The target is a cysteine-rich CPCC domain-containing protein from Burkholderiaceae.

Target sequence: MDLEYQCNCCDYFTVDARGEWEICPVCFWEDDGFGLDDLDSWSGANHGLTLRQARANFARIGACCEAMRSKVLPVEERGRYRYVPRQV

Starting nanobody sequence: QLQLVESGGGLVQAGGSMRLSCAASRNIDNYRMGWHRQAPGKQRELVAKIEDGETRYIDSVKGRFTISRDNTKNTVYLQMNSLKVEDTAVYYCAAFDDDTRELYWGQGTQVTVSS

Structure prediction before any mutation:
């Protein structure tokens, strides 16, 4: 699948529209529309996580946070989405 | 079904101020609220959100725009100060029900900033 918007947590293209509270199926980040130019603000939609925290969590455990580990798309299924890693 | 009606838009000179209102058809206590805008020929973009009592803004409006809500009137506001020509857009109110995951939009209100 080739969705238009890149998830700001996991860098997979999983979002249909920016800032409409869609849940990324890969990492379970809820897209509140704020991006990599605002890594350290608390996200109310993500229960007070920052993007900096969520990106580090994804790198470590494959989910935006511990609570979402059981809900995320398995690694072997993630290839259905385009992936372009970004440095922050 | 939640209905949202924006008002308060119009023509304003650069440097001026304007307040937008978004009236909801019922109680909005449990809704996440936001403002988006769409300039001519561009995609709709986020402007501001108010979630769990916290406000956030895109960089281009920080310090100039203030989102607020009055739950007793079921209304969300966008106070826009120091307006610039690039703020010209149709402004849309958005409401999101976290329980049902339903997203509601208003019809939009035109803001035109002249130089």
């Amino acid at each position: 699948m080739d969705l238009e918007y890149q998830c700001n947590c996991c860098d997979y293209f999983t979002v249909d529209a920016r800032g409409e509270w869609e849940i990324c199926p890969v990492c379970f980040w809820e897209d509140d529309g704020f991006g990599l130019d605002d890594l350290d603000s608390w996200s109310g939609a993500n229960h007070g996580l920052t993007l900096r925290q969520a990106r580090a969590n994804f790198a470590r455990i494959g989910a935006c946070c511990e609570a979402m580990r059981s809900k995320v798309l398995p690694v072997e299924e993630r290839g259905r989405y385009r992936y372009v890693p970004r440095q922050v | 079904q939640l209905q949202l009606v924006e008002s308060g838009g119009g023509l304003v000179q650069a440097g001026g101020s304007m307040r937008l209102s978004c009236a909801a058809s019922r109680n909005i206590d449990n809704y996440r609220m936001g403002w988006h805008r769409q300039a001519p020929g561009k995609q709709r973009e986020l402007v501001a959100k108010i979630e769990d009592g916290e406000t956030r803004y895109i960089d281009s409006v920080k310090g100039r725009f203030t989102i607020s809500r009055d739950n007793t009137k079921n209304t969300v506001y966008l106070q826009m100060n120091s307006l610039k020509v690039e703020d010209t857009a149709v402004y849309y109110c958005a409401a999101f029900d976290d329980d049902t995951r339903e997203l509601y939009w208003g019809q939009g209100t035109q803001v035109t900033v002249s130089s």

Every structure and every shift in binding described here comes from computation, not experiment.

Problem. In the binder's CDR2, E51 hydrogen-bonds to target W21 and the A45 backbone, close to the like charge of target D32, while Y57 grazes target F34. What do E51K and Y57E do together?

Solution. Predicted binding is greatly reduced, so the starting design remains the reference, the best so far. The model cannot place the variant with confidence. Losing the glutamate's hydrogen bonds may outweigh any relief of repulsion, but the two mutations are not separated.

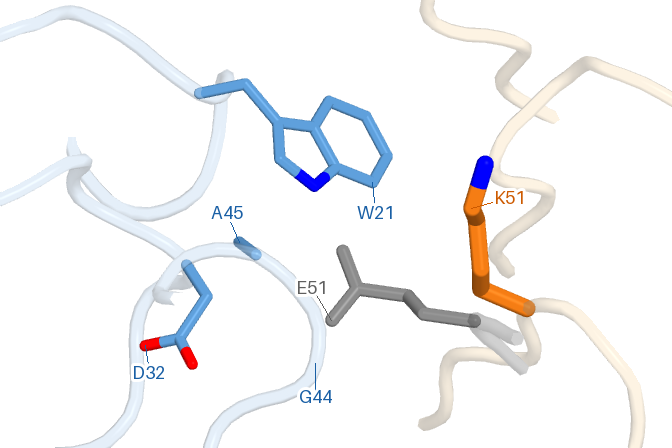
E51K is laid onto the earlier pose, with the old side chain gray, the new one orange, and target W21, D32, G44 and A45 blue. The close-ups each come from a single predicted structure, whose polar contacts are dashed; the text counts only contacts that most of the models share.

Problem. Binder D98, in CDR3, lies near another negative side chain, target E30. How does D98T fare?

Solution. The variant is predicted to bind better and becomes the reference. T98 makes no lasting contact with the target, so the gain probably comes from removing a repulsion.

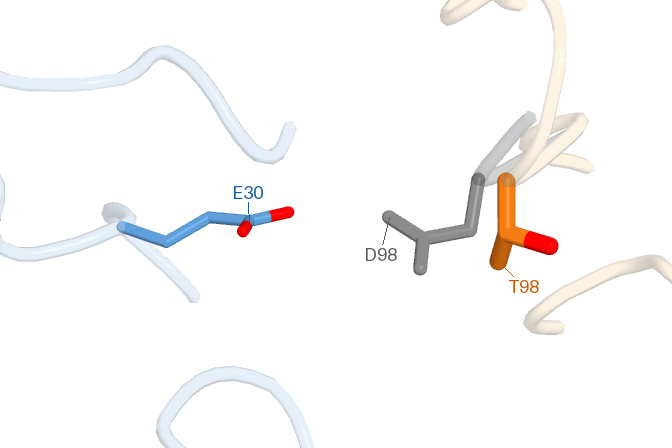
D98T is shown with target E30.

Problem. In CDR2, binder R56 forms salt bridges with target D32 and D38, rests against F34 and hydrogen-bonds to the W42 backbone. What follows from R56N?

Solution. This variant is far less likely to bind, by the model. N56 keeps only the contact with target F34, and binder E51 loses its bond to the target A45 backbone. Asparagine presumably lacks the reach and charge to engage the aspartates.

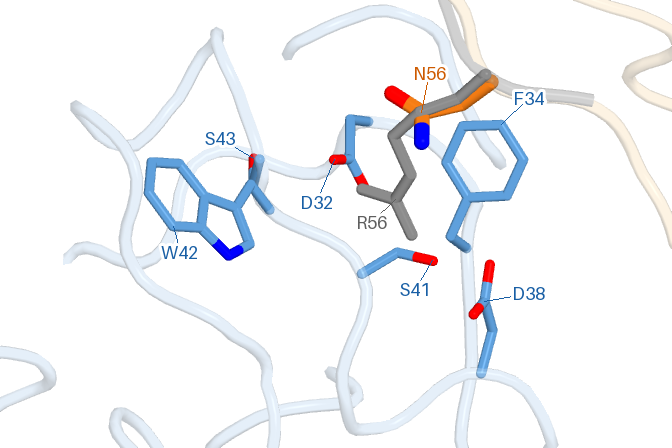
R56N appears among target D32, F34, D38 and W42.

Problem. Binder R101, in CDR3, hydrogen-bonds to the target W21 backbone, lies against I23 and forms a salt bridge with E30. What does R101L do?

Solution. The mutation is computed to be strongly unfavorable, and no reliable pose emerges. Leucine is nonpolar and can supply neither the hydrogen bond nor the salt bridge, a likely cause.

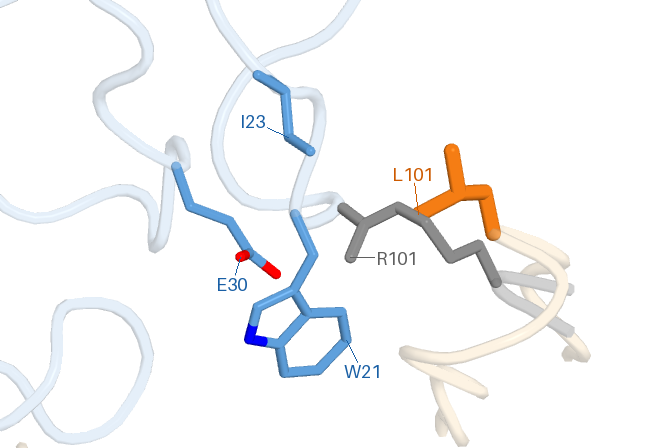
R101L is overlaid on the earlier pose beside target W21, I23 and E30.

Problem. Binder D52, in CDR2, only brushes target G44, while F96, in CDR3, packs against target W21. How does the pair D52E and F96Y compare with the reference?

Solution. It is predicted to bind much worse. Both new residues keep the old contacts, and binder K49 gains packing against target G19, but binder R101 loses its bond to the target W21 backbone. The added hydroxyl might disturb CDR3, though neither mutation is tested alone.

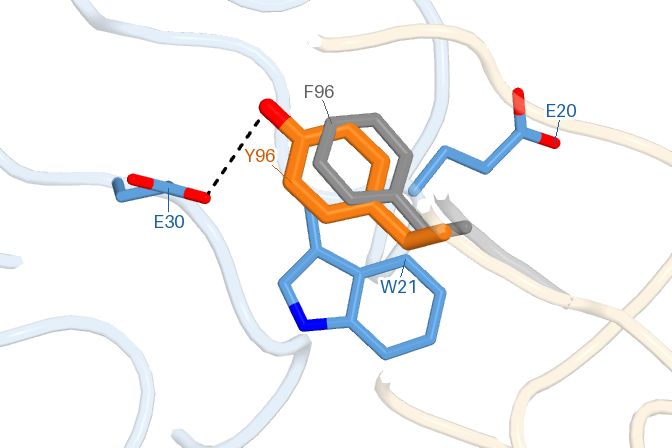
F96Y is drawn with target E20, W21 and E30.

Problem. Suppose the binder's F96 ring, lying against target W21, gives way to a smaller, branched side chain. What is the effect of F96L?

Solution. Predicted binding is sharply reduced, and the variant has no dependable placement. With the present neighbors, leucine may be unable to stand in for the ring against the tryptophan.

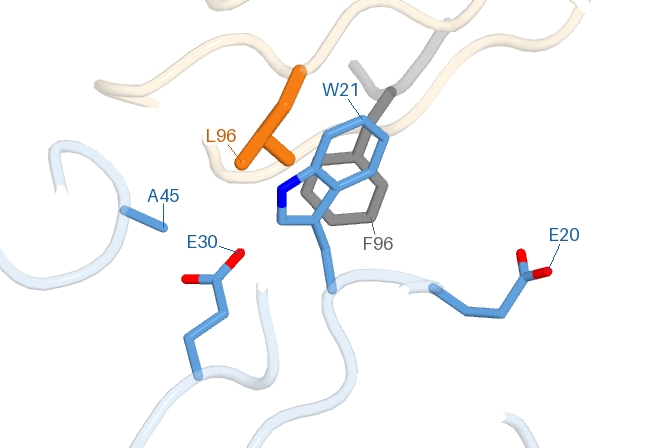
F96L is shown near target E20, W21, E30 and A45.

Problem. In the binder's CDR3, R101 engages target W21, I23 and E30, and L103 leans on target E20 and W21. What happens with R101W plus L103N?

Solution. The model rates this variant far less likely to bind and settles on no pose. Tryptophan removes the charge that pairs with target E30, and asparagine removes a nonpolar surface. Either loss could be responsible.

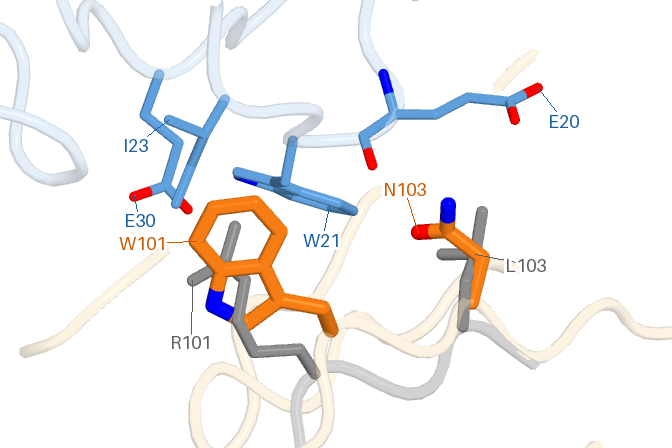
R101W and L103N are laid onto the earlier pose with target E20, W21, I23 and E30.

Problem. Binder D52 skims target G44, and binder R56 bridges target D32 and D38. What comes of combining D52G with R56N in CDR2?

Solution. The combination is computed to be highly unfavorable, with an uncertain pose. R56N is already costly alone, so the missing salt bridges may be explanation enough. The glycine offers no rescue, and its own effect is unknown.

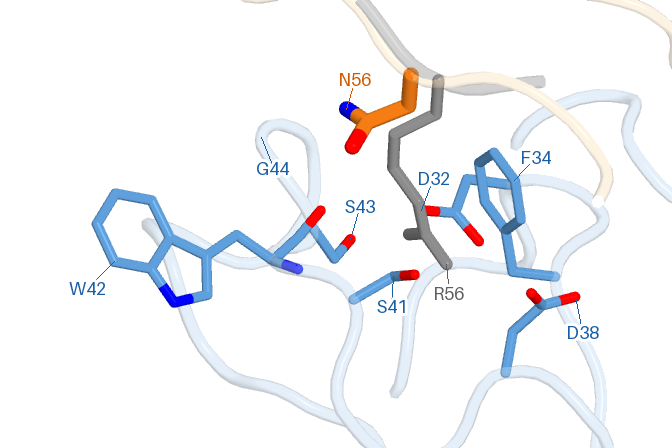
R56N is pictured with target D32, F34, D38, W42 and G44.

Problem. Binder R32, in CDR1, packs against target W21 and A45 and forms a salt bridge with E30. Binder E54, in CDR2, scarcely reaches target W42. What do R32Y and E54V bring?

Solution. Predicted binding is improved, and both mutations join D98T in the reference. Y32 keeps the packing without the salt bridge, and V54 settles against target G44. Binder E51 adds packing and a backbone hydrogen bond with that glycine, and binder R56 meets target S41, while framework Q43 loses its bonds to target E4 and Y5. A closer fit along the target's S41 to A45 stretch may explain the gain, which belongs to the pair.

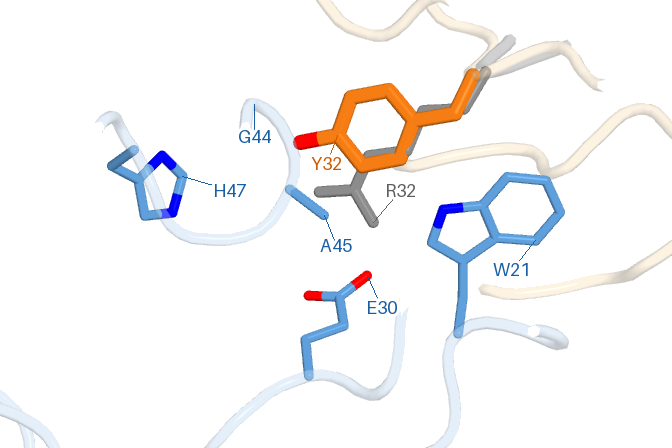
R32Y is shown beside target W21, E30, G44, A45 and H47.

Problem. The binder now carries Y32 and V54, and its F96 still rests on target W21. What does F96L do in this setting?

Solution. Here the variant is more likely to bind, by the model, and L96 enters the reference. Leucine keeps the contact with target W21. Since binder Y32 touches the same tryptophan, its ring may make a smaller partner suitable at 96, although the contacts do not show why leucine comes out ahead. One mutation can have opposite effects in different backgrounds.

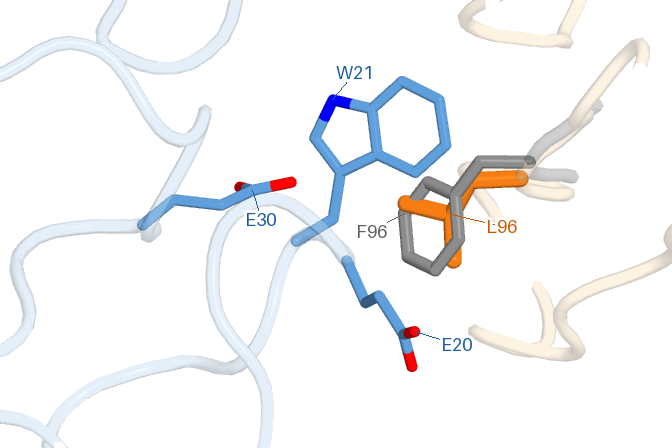
F96L appears with target E20, W21 and E30.

Problem. Binder Y32 lies on target W21 and A45. Binder R56 pairs with target D32 and D38 and packs against F34 and S41. How do Y32R and R56Q fare together?

Solution. The variant is predicted to bind far worse, and its placement is unresolved. It gives up both an aromatic ring and the charge facing the aspartates, and this comparison cannot divide the cost between them.

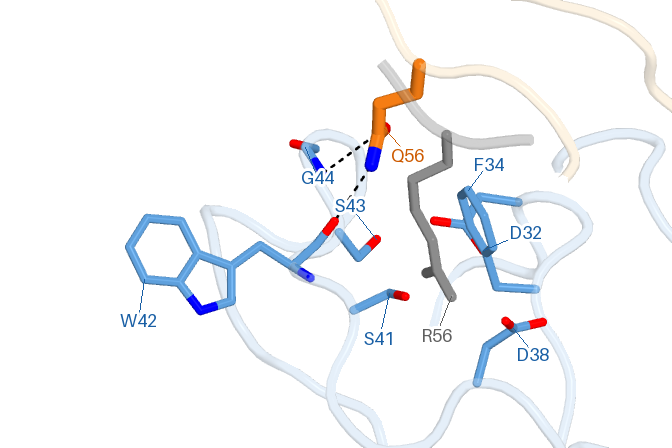
R56Q is drawn among target D32, F34, D38 and S41.

Problem. Methionine is long and flexible like arginine, but neutral. What does R56M do where the binder meets target D32, D38, F34 and S41?

Solution. Predicted binding is much reduced. M56 packs against target D32, F34 and S43 but forms no salt bridges. Elsewhere, binder Q43 regains its bond to target Y5, binder E51 touches target D32, and binder K49 leaves target F34. Packing apparently cannot replace the positive charge.

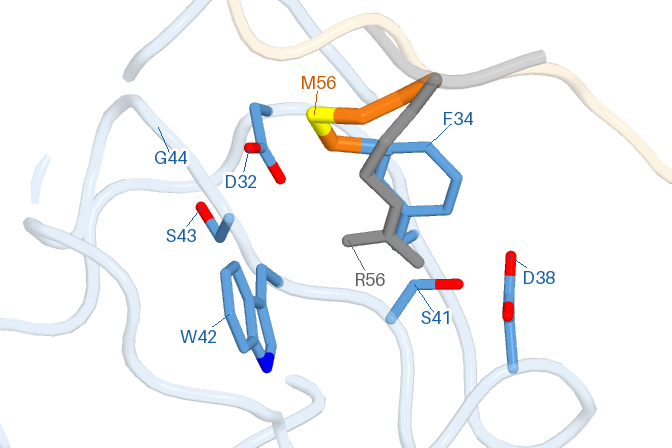
R56M is shown with target D32, F34, D38, S41 and S43.

Problem. Y32R alone returns the starting residue to the binder position that touches target W21 and A45. What is the result?

Solution. The reversal is computed to be very unfavorable and yields no trustworthy pose. R32 with L96 has now fared badly with either E54 or V54, which suggests that the binder's leucine depends on Y32, perhaps because the two share the packing around target W21.

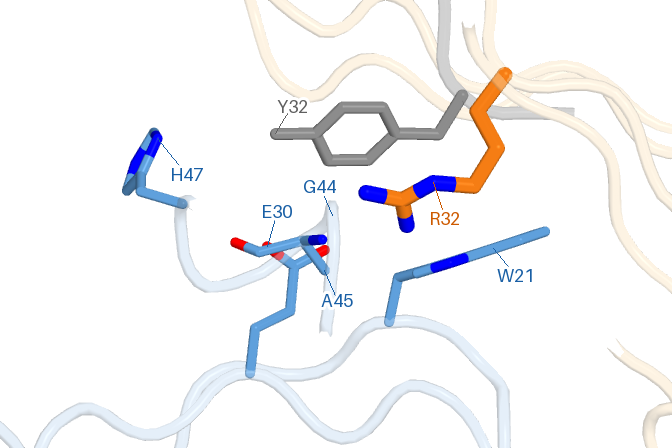
Y32R is pictured near target W21, E30, G44, A45 and H47.

Problem. R56D reverses the charge of the binder residue that pairs with target D32 and D38 and contacts F34 and S41. How does the model respond?

Solution. It finds binding far less likely. D56 still touches target F34 and S41 and hydrogen-bonds to the W42 backbone, but the salt bridges are gone. Binder K62 also loses its salt bridge to target D38, and binder D59 now sits near that aspartate instead of target D37. This acidic loop probably disfavors another negative charge.

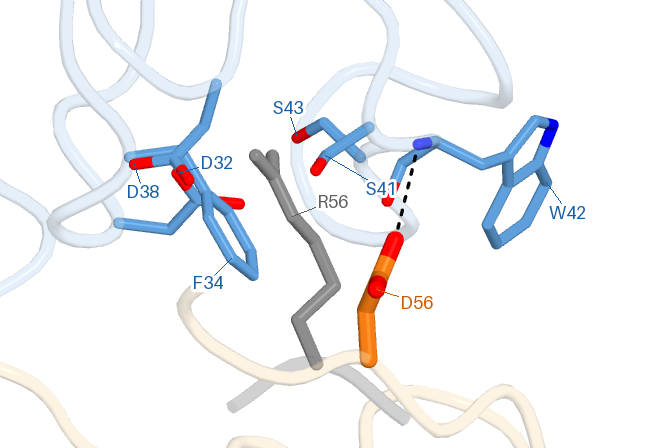
R56D appears beside target D32, F34, D38, S41 and W42.

Problem. Binder Y32 contacts target W21 and A45. Binder E51, though near target D32, hydrogen-bonds to W21 and to the backbones of G44 and A45, packing against the latter two. What about Y32R with E51A?

Solution. Predicted binding is severely reduced, with no convincing pose. Alanine cannot make the glutamate's hydrogen bonds, but Y32R alone causes a large drop, so the contribution of E51A remains unclear.

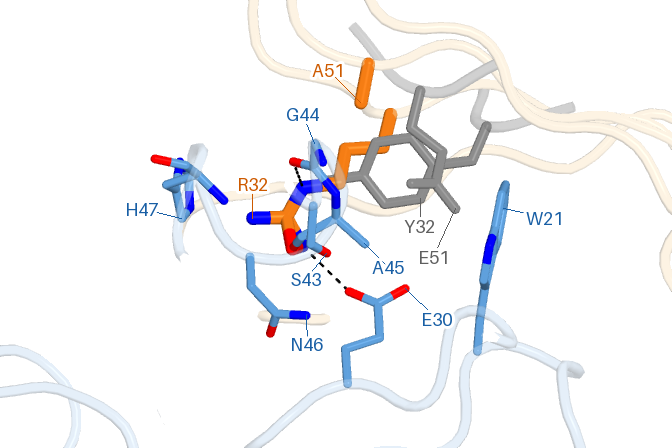
Y32R and E51A are shown with target W21, E30, G44 and A45.

Problem. Binder R101 reaches the target's W21 backbone, I23 and E30. Tyrosine offers a ring and a hydroxyl, so what does R101Y do?

Solution. This variant is predicted to bind much worse. Y101 retains only the packing against target I23, and binder R56 loses touch with target S41. As with leucine here, the missing salt bridge and backbone bond are the likely reason.

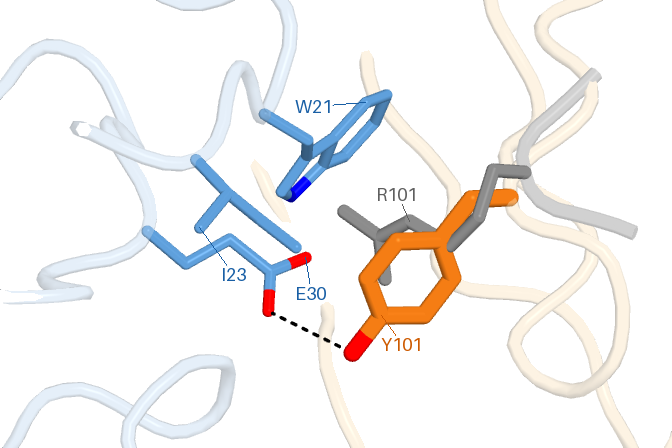
R101Y is drawn with target W21, I23 and E30.

Problem. Binder Y57, in CDR2, makes glancing contact with target F34. What is the effect of Y57L?

Solution. Predicted binding is essentially unchanged, and the reference keeps Y57. L57 touches target F34 just as lightly, while binder K49 loses its packing against target D32. The ring at 57 seems to contribute little to the interface.

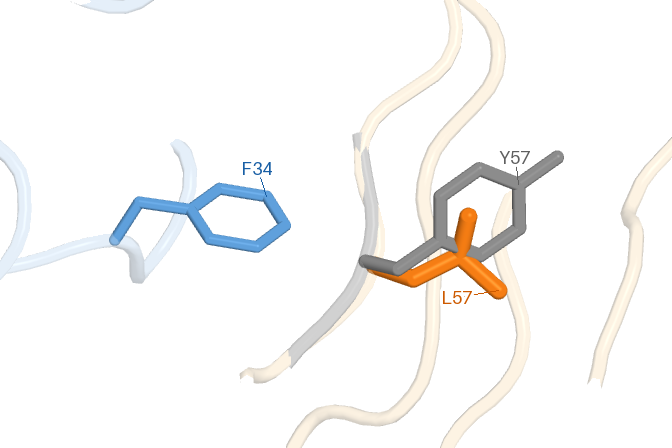
Y57L is shown next to target F34.

The best design overall carries R32Y, E54V, F96L and D98T. It is predicted to bind far better than the start, with a confidently modelled interface.

Final sequence: QLQLVESGGGLVQAGGSMRLSCAASRNIDNYYMGWHRQAPGKQRELVAKIEDGVTRYIDSVKGRFTISRDNTKNTVYLQMNSLKVEDTAVYYCAALDTDTRELYWGQGTQVTVSS

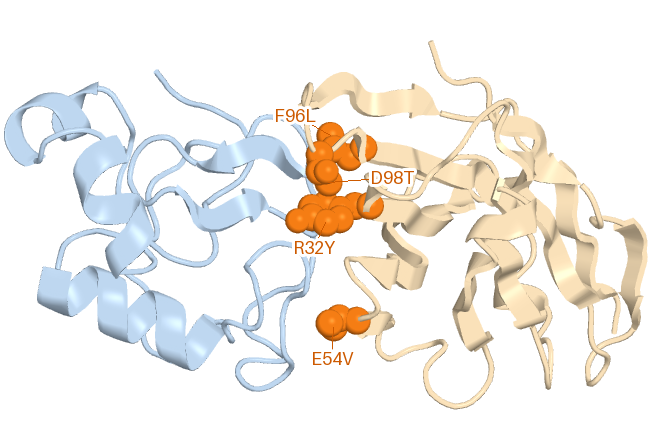
The whole final complex has the target in pale blue and the binder in pale orange, with side chains that differ from the start as orange spheres.

The predictions favor a binder that surrounds target W21 with close packing and meets the nearby acidic residues with positive charge. Binder Y32, A94, L96 and L103 lie against the tryptophan. Leucine at 96 is favored with tyrosine at 32, but not with arginine there.

Arginine is preferred at binder position 56, facing target D32 and D38, and at 101, facing target E30 and the W21 backbone. Every replacement tried at either position greatly reduces predicted binding, even when some packing survives. Binder E51 supplies hydrogen bonds to target W21, G44 and A45, and V54 adds a small nonpolar contact with target W42 and G44, though neither position is varied alone.

The binder's R44, L46, K49, K62 and W105 extend the modelled interface across target G19, E20 and the loop from D32 to D38, but their preferences are untested. The predictions argue against removing either key arginine, pairing R32 with L96, or placing acidic side chains opposite the target's own at binder positions 56 and 98. At 98, a neutral threonine is favored over aspartate even without a steady contact.